The target was a carboxypeptidase regulatory-like domain-containing protein from Planctomycetota. Its binding site combined aromatic and aliphatic side chains on β-strands with neighboring loops and short helices bearing prolines and charged residues.

Target sequence: MVTVKGVVKAGGKPVPHCKVGLFPDVEGFDPSKHGYGFGMTNDKGEFEIQHPNGTKGIFPGTYKVTFVAWVDSKGKAIPPETKPSEVPGGVKNLLPSKYEALSDTPERLTVSKEGAEANFDLSTQ

Starting 65-residue minibinder: SDEEKRMINALVEKVIEELKNAKPEELGEIFSKGLQEIFDNFNLYPDELKKVYKRLYDAIKELQQ

In silico complex, binder last:
């Protein structure tokens, strides 16, 4: 597995507490060959990808990239230890809905054997 | 919470049922969408996510045998 780190911005500004998902962008999925990656940005919008098995990194390959930044009713980011289902008043995604949808996201990442520096500047519209 | 654990388990069971009823070419999309839904809607600790992933992985491996 190789290291994937980066920064998520929206309209040029860092997005804190943003869930980042990497999903295989392949024909003919094989779970023994194709991986998944998940991360969450810190207060500076920085993240590092971890495989769901608990190992840092991801297999080399091409990925669809999704983004969800949950905010409360006041527009404040949800702390990482807070469950979205337990937030009074519910949560909503700060980002345009296309970035959450696996079928609609325009974002892709190619991860080489050397890793990737995954910097995103998302549309706010 | 116990309610959240029940919700996660129900969602995992739903995904497994969808995998069992799917055509081979649909397995990747079902697996990806199921895993994404769990990751996005729940702030799982790493060991919880690992267990969910293993349940789904094992289900798909059984279907491919």
């Amino acid at each position: 597995m190789v290291t994937v780190k980066g920064v998520v911005k929206a309209g040029g500004k860092p997005v804190p507490h943003c869930k980042v998902g990497l999903f295989p962008d392949v024909e003919g999925f094989d779970p023994s060959k194709h991986g998944y990656g998940f991360g969450m940005t810190n207060d500076k919008g920085e993240f590092e990808i971890q495989h769901p098995n608990g190992t840092k990194g991801i297999f080399p390959g091409t990925y669809k990239v999704t983004f969800v930044a949950w905010v409360d009713s006041k527009g404040k980011a949800i702390p990482p230890e807070t469950k979205p289902s337990e937030v009074p008043g519910g949560v909503k995604n700060l980002l345009p809905s296309k970035y959450e949808a696996l079928s609609d996201t325009p974002e892709r990442l190619t991860v080489s054997k050397e890793g990737a520096e995954a910097n995103f500047d998302l549309s706010t519209q | 919470s116990d309610e959240e654990k029940r919700m996660i388990n129900a969602l995992v069971e739903k995904v497994i049922e969808e995998l069992k009823n799917a055509k081979p070419e649909e397995l990747g999309e079902i697996f990806s969408k199921g895993l994404q839904e769990i990751f996005d809607n729940f702030n799982l600790y790493p060991d919880e996510l690992k267990k969910v992933y293993k349940r789904l992985y094992d289900a798909i491996k059984e279907l491919q045998q």

All structures and outcomes described here were computed predictions, unverified by experiment.

## Step 1: Position 28

Gly28→Val, in binder helix 2, was predicted to improve binding greatly. Glycine had only grazed target Phe29 and Tyr36, whereas valine packed against target Val26 and Phe29. Its branched side chain probably filled space beside this hydrophobic loop. The variant became the current lead.

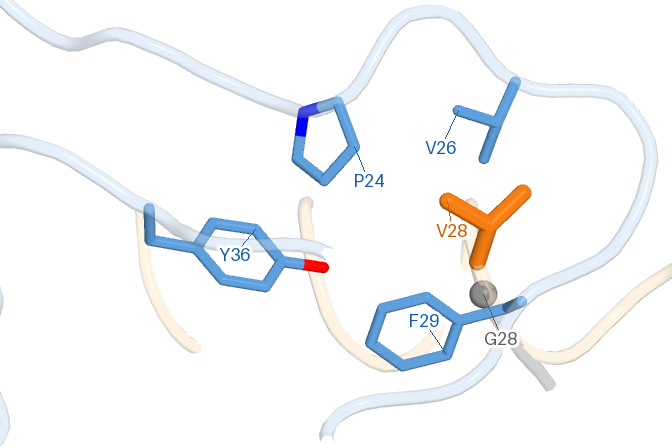
Gly28→Val, with the old residue in gray, the new in orange, and target Pro24, Val26, Phe29 and Tyr36 in blue. Each close-up shows one of several predicted models, with close polar atoms joined by dashes; the text goes by what most predictions agree on, which may be fewer bonds.

## Step 2: Positions 57 and 64

With Tyr57→His and Gln64→Tyr in helix 3, the design fell far below the current lead in predicted binding. Position 57 still met target Pro31, and position 64 still hydrogen-bonded to the target Phe29 backbone, but binder Val28 lost target Val26. Neither substitution could be singled out.

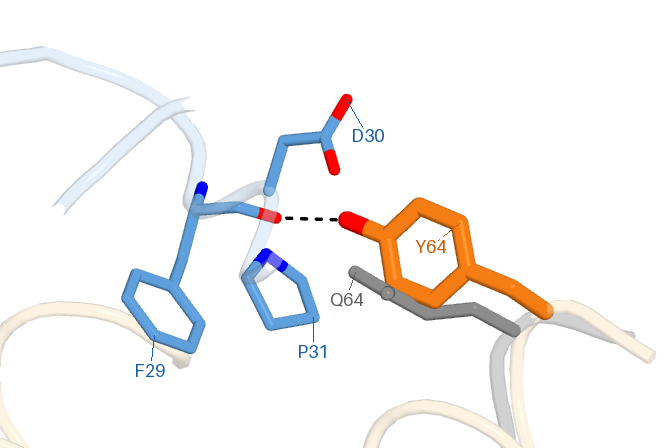
Gln64→Tyr beside target Phe29, Asp30 and Pro31.

## Step 3: Positions 28 and 36

Put simply, Val28→Pro with Gln36→Ala made the modelled binder hold much less tightly. It could not be placed reliably on the target. Proline may have distorted helix 2, while alanine could not supply glutamine's side-chain hydrogen bond to the target Glu100 backbone.

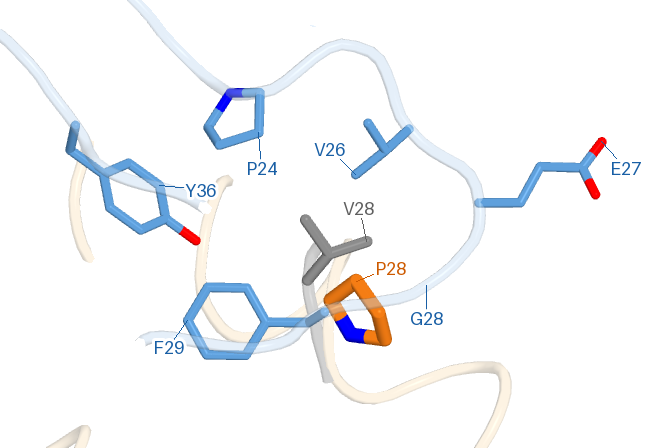
Val28→Pro beside target Val26, Phe29 and Tyr36.

## Step 4: Position 40

For Asp40→Asn, in helix 2, predicted binding was sharply down. The neutral residue kept the backbone hydrogen bonds to target Lys19 and Trp70 and the packing against target Val68, so local contacts did not explain the decline. Farther away, binder Val28 and Ser32 lost packing against target Val26 and Tyr36, respectively.

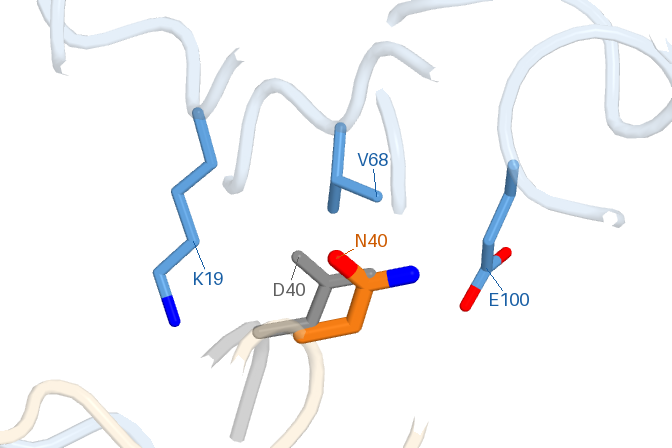
Asp40→Asn with target Lys19, Val68 and Glu100.

## Step 5: Position 35

The Leu35→Met variant showed reduced binding in the model. Leucine, on helix 2, had rested against target Tyr36 and Phe38; methionine kept Phe38 but exchanged Tyr36 for target Pro52. Branched leucine probably fitted the aromatic pair better than flexible methionine.

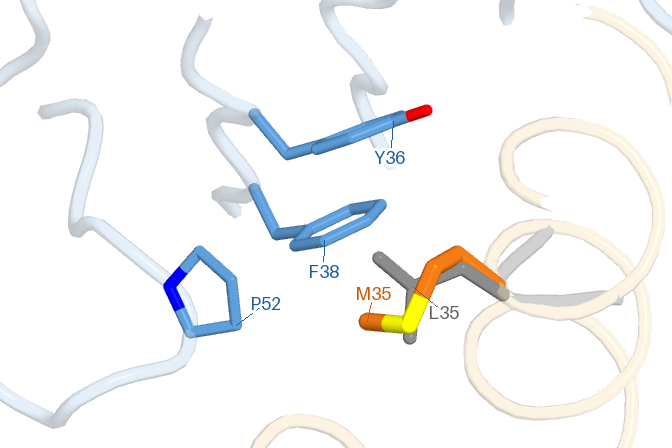
Leu35→Met with target Tyr36, Phe38 and Pro52.

## Step 6: Positions 33 and 43

Lys33→Arg with Asn43→Gly improved predicted binding. Position 33 remained peripheral. In the binder's loop, glycine gave up asparagine's hydrogen bonds to target Lys19, Pro80 and Thr82, while binder Phe39, Phe42 and Leu44 gained packing against target Val20, Lys83 and Gln50, respectively. Glycine's backbone freedom may have let its neighbors settle, although its effect was not isolated. Both substitutions were carried forward.

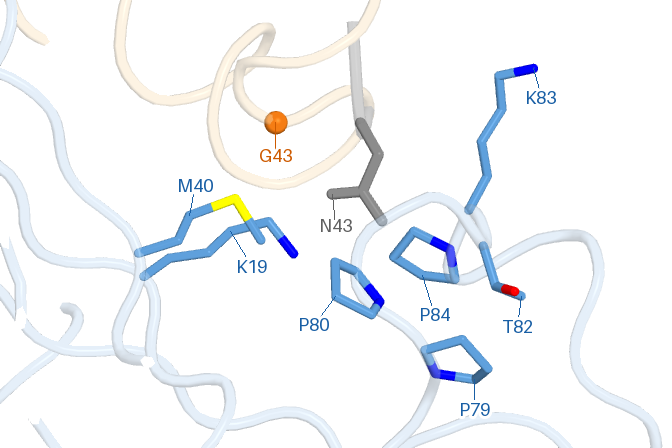
Asn43→Gly among target Lys19, Met40, Pro80, Thr82 and Pro84.

## Step 7: Positions 43, 44 and 57

The set Gly43→Ser, Leu44→Gly and Tyr57→Ser underperformed the current lead in the model. Both new loop residues hydrogen-bonded to the target Pro80 backbone. However, leucine's packing against target Phe38 and Gln50 disappeared, as did most of tyrosine's against target Pro31 and Ser32. The added bonds apparently could not repay the lost packing.

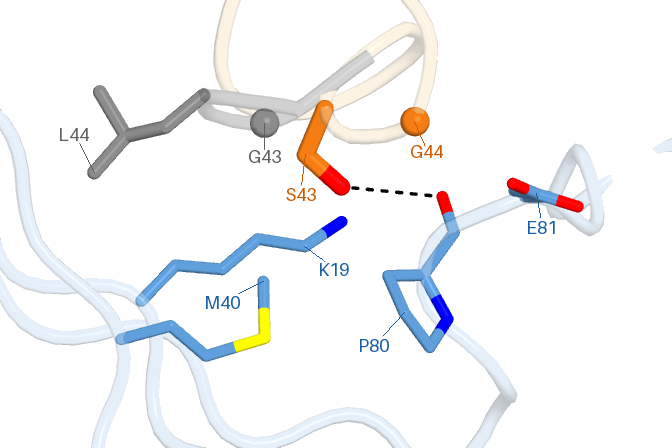
Leu44→Gly and Gly43→Ser near target Lys19, Met40 and Pro80, with the old binder overlaid on the new pose.

## Step 8: Positions 36 and 64

Gln36→Ala with Gln64→Leu made the binder's predicted grip much looser. Alanine still met target Phe23 but no longer reached target Leu102 or Glu100. Leucine traded a hydrogen bond to target Phe29 for packing against target Pro31. Each substitution removed an amide bonded to the target backbone, a plausible cost in either case.

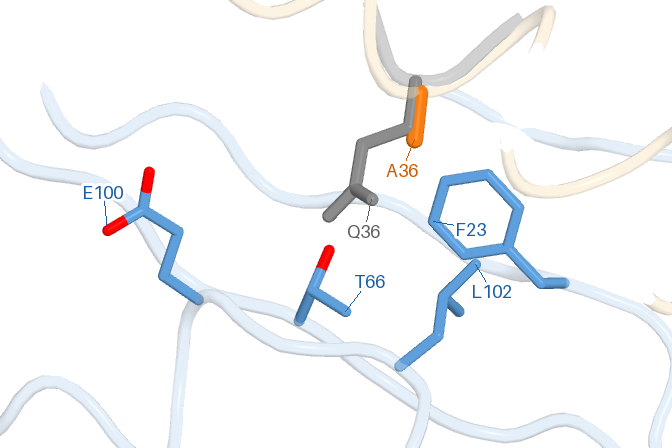
Gln36→Ala with target Phe23, Glu100 and Leu102.

## Step 9: Positions 32 and 41

For Ser32→Val with Asn41→Tyr, computed binding was far lower, and no dependable arrangement of the complex emerged. Binder Ser32, on helix 2, had nestled against target Phe23 and Tyr36 and hydrogen-bonded to the latter, whereas binder Asn41 had hardly touched the target. Bulkier valine, lacking a hydroxyl, was the likelier but unproven cause.

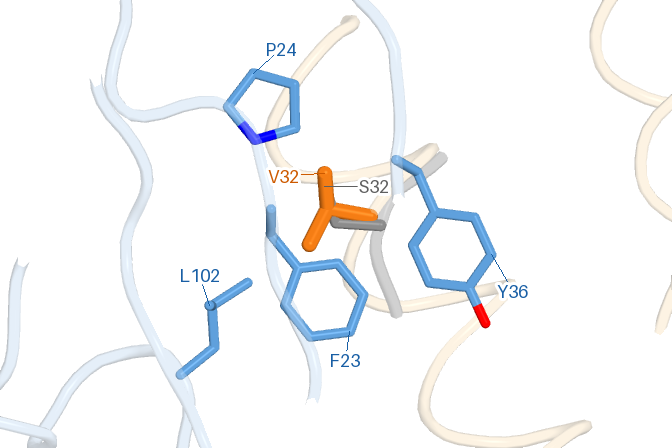
Ser32→Val beside target Phe23, Pro24 and Tyr36.

## Step 10: Positions 32 and 39

The variant carrying Ser32→Leu and Phe39→His showed greatly reduced predicted binding. Its position on the target was uncertain. Leucine may have crowded serine's niche, and polar histidine may have poorly replaced a ring that had lain against target Lys19, Val20, Phe38 and Met40.

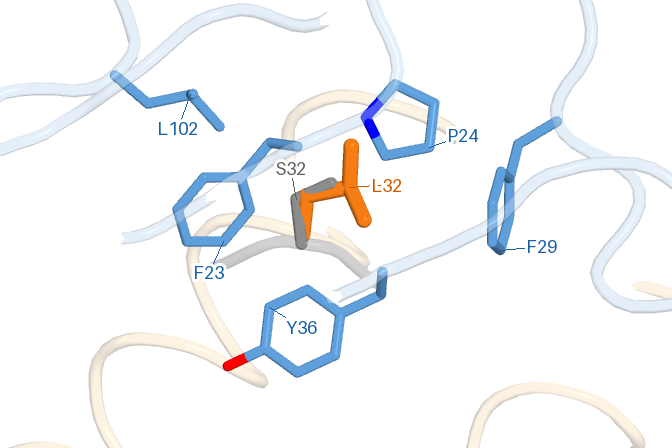
Ser32→Leu beside target Phe23, Phe29 and Tyr36.

## Step 11: Position 45

Tyr45→Trp, in the binder's loop, was predicted to weaken binding. Tyrosine had made no lasting contact, whereas tryptophan reached target Phe38, Met40 and Gln50. Yet binder Phe42 lost target Lys83, and binder Leu44 lost target Gln50, suggesting that the larger ring gained its contacts at its neighbors' expense.

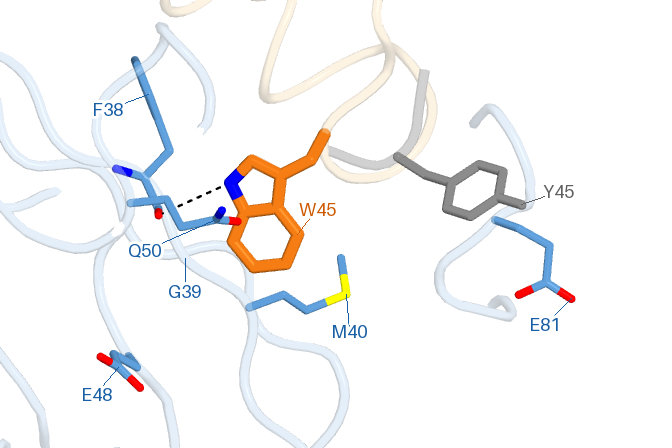
Tyr45→Trp with target Phe38, Met40 and Gln50.

## Step 12: Positions 36, 41 and 43

Together, Gln36→Lys, Asn41→Ala and Gly43→Asn left predicted binding far behind that of the current lead. Lysine retained glutamine's partners and added target Thr66, while alanine stayed peripheral. Asparagine recovered its earlier hydrogen bonds, but binder Phe39 and Phe42 lost the packing gained in step 6, which may have mattered more.

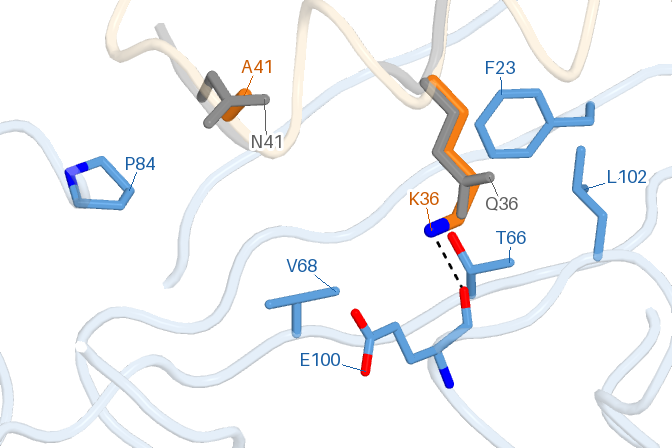
Gln36→Lys and Asn41→Ala with target Phe23, Thr66, Pro84 and Glu100.

## Step 13: Positions 32 and 44

In short, Ser32→Phe with Leu44→Lys made the binder adhere far less tightly in the model. Without a trustworthy structure, the cause remained conjectural. Phenylalanine probably overfilled the space beside target Phe23 and Tyr36, while lysine put a charge where leucine had met target Phe38.

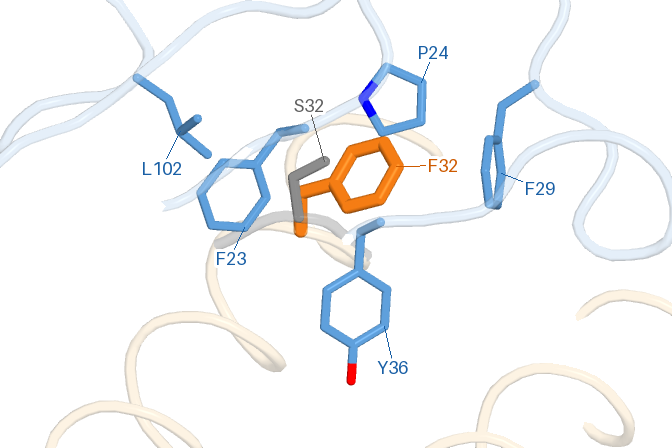
Ser32→Phe beside target Phe23, Tyr36 and Leu102.

## Step 14: Positions 42, 58 and 60

For Phe42→Tyr, Asp58→Lys and Ile60→Val, predicted binding was up. Tyrosine preserved the packing against target Lys83, position 58 still had no persistent partner, and valine kept target Pro31 but lost target Phe29. These contacts did not account for the gain. All three substitutions entered the current lead.

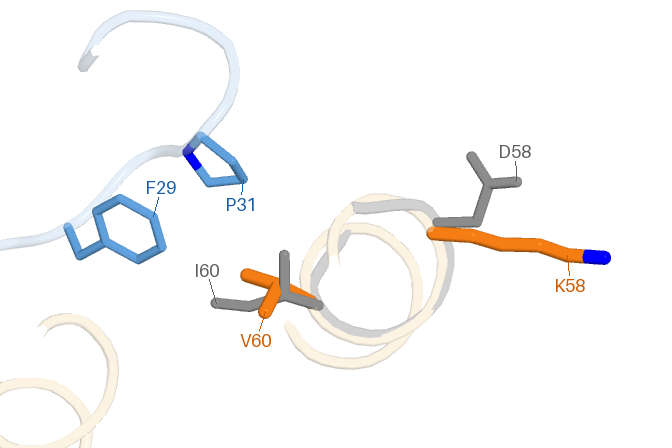
Ile60→Val and Asp58→Lys with target Phe29 and Pro31.

## Step 15: Positions 27, 36 and 45

The variant combining Leu27→Tyr, Gln36→Ala and Tyr45→Trp showed much weaker computed binding. Tyrosine merely brushed target Phe29, against which leucine had packed. Alanine again lost target Leu102 and Glu100, and tryptophan found no stable partner to offset these losses.

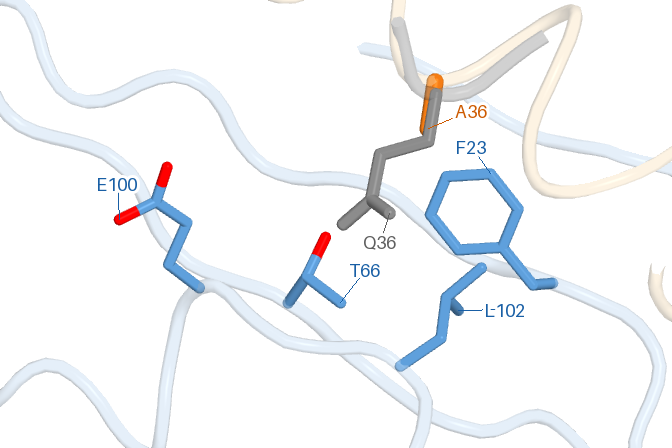
Gln36→Ala with target Phe23, Thr66, Glu100 and Leu102.

## Step 16: Positions 41 and 49

Asn41→Met with Leu49→Phe weakened predicted binding. Methionine remained marginal, and phenylalanine, on helix 3, met target Phe38 and Pro52 as leucine had. Binder Asp40 exchanged its backbone hydrogen bond to target Trp70 for one to target Lys19, perhaps because added bulk shifted the binder.

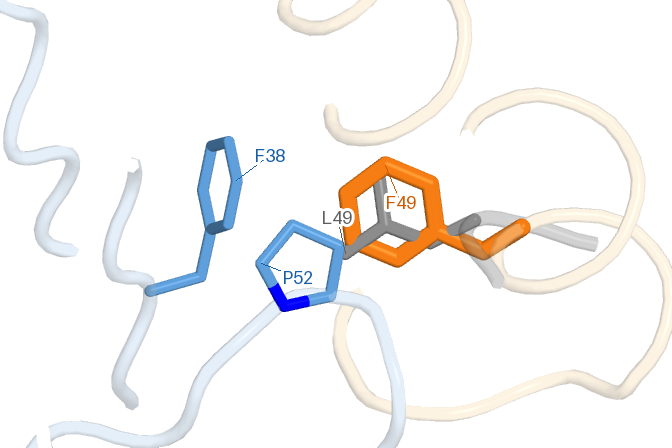
Leu49→Phe beside target Phe38 and Pro52.

## The resulting design

The best design came from step 14 and was predicted to bind far better than the start, with a confidently modelled interface. It carried Gly28→Val, Lys33→Arg, Phe42→Tyr, Asn43→Gly, Asp58→Lys and Ile60→Val.

Final sequence: SDEEKRMINALVEKVIEELKNAKPEELVEIFSRGLQEIFDNYGLYPDELKKVYKRLYKAVKELQQ

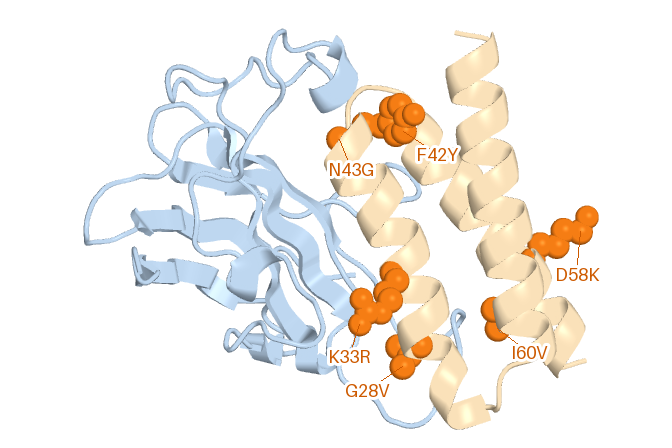
The final complex, with the target in pale blue, the binder in pale orange and substituted side chains as orange spheres.

The predictions favored a hydrophobic face on binder helix 2: Val28 against target Val26 and Phe29, Phe31 and Leu35 against target Tyr36, and Phe39 against target Phe38. Binder Leu44 and Leu49 also covered that phenylalanine, while binder Tyr53 and Tyr57 lay against target Pro52 and Pro31, respectively. Single substitutions supported valine over glycine at 28, leucine over methionine at 35, aspartate over asparagine at 40, and tyrosine over tryptophan at 45.

Less directly, combined substitutions favored a small hydroxyl side chain at binder position 32, glutamines bonded to the target backbone at 36 and 64, and glycine at 43. The predictions argued against bulk at 32, truncation at 36, and gaining hydrogen bonds around the binder's loop at the cost of established packing.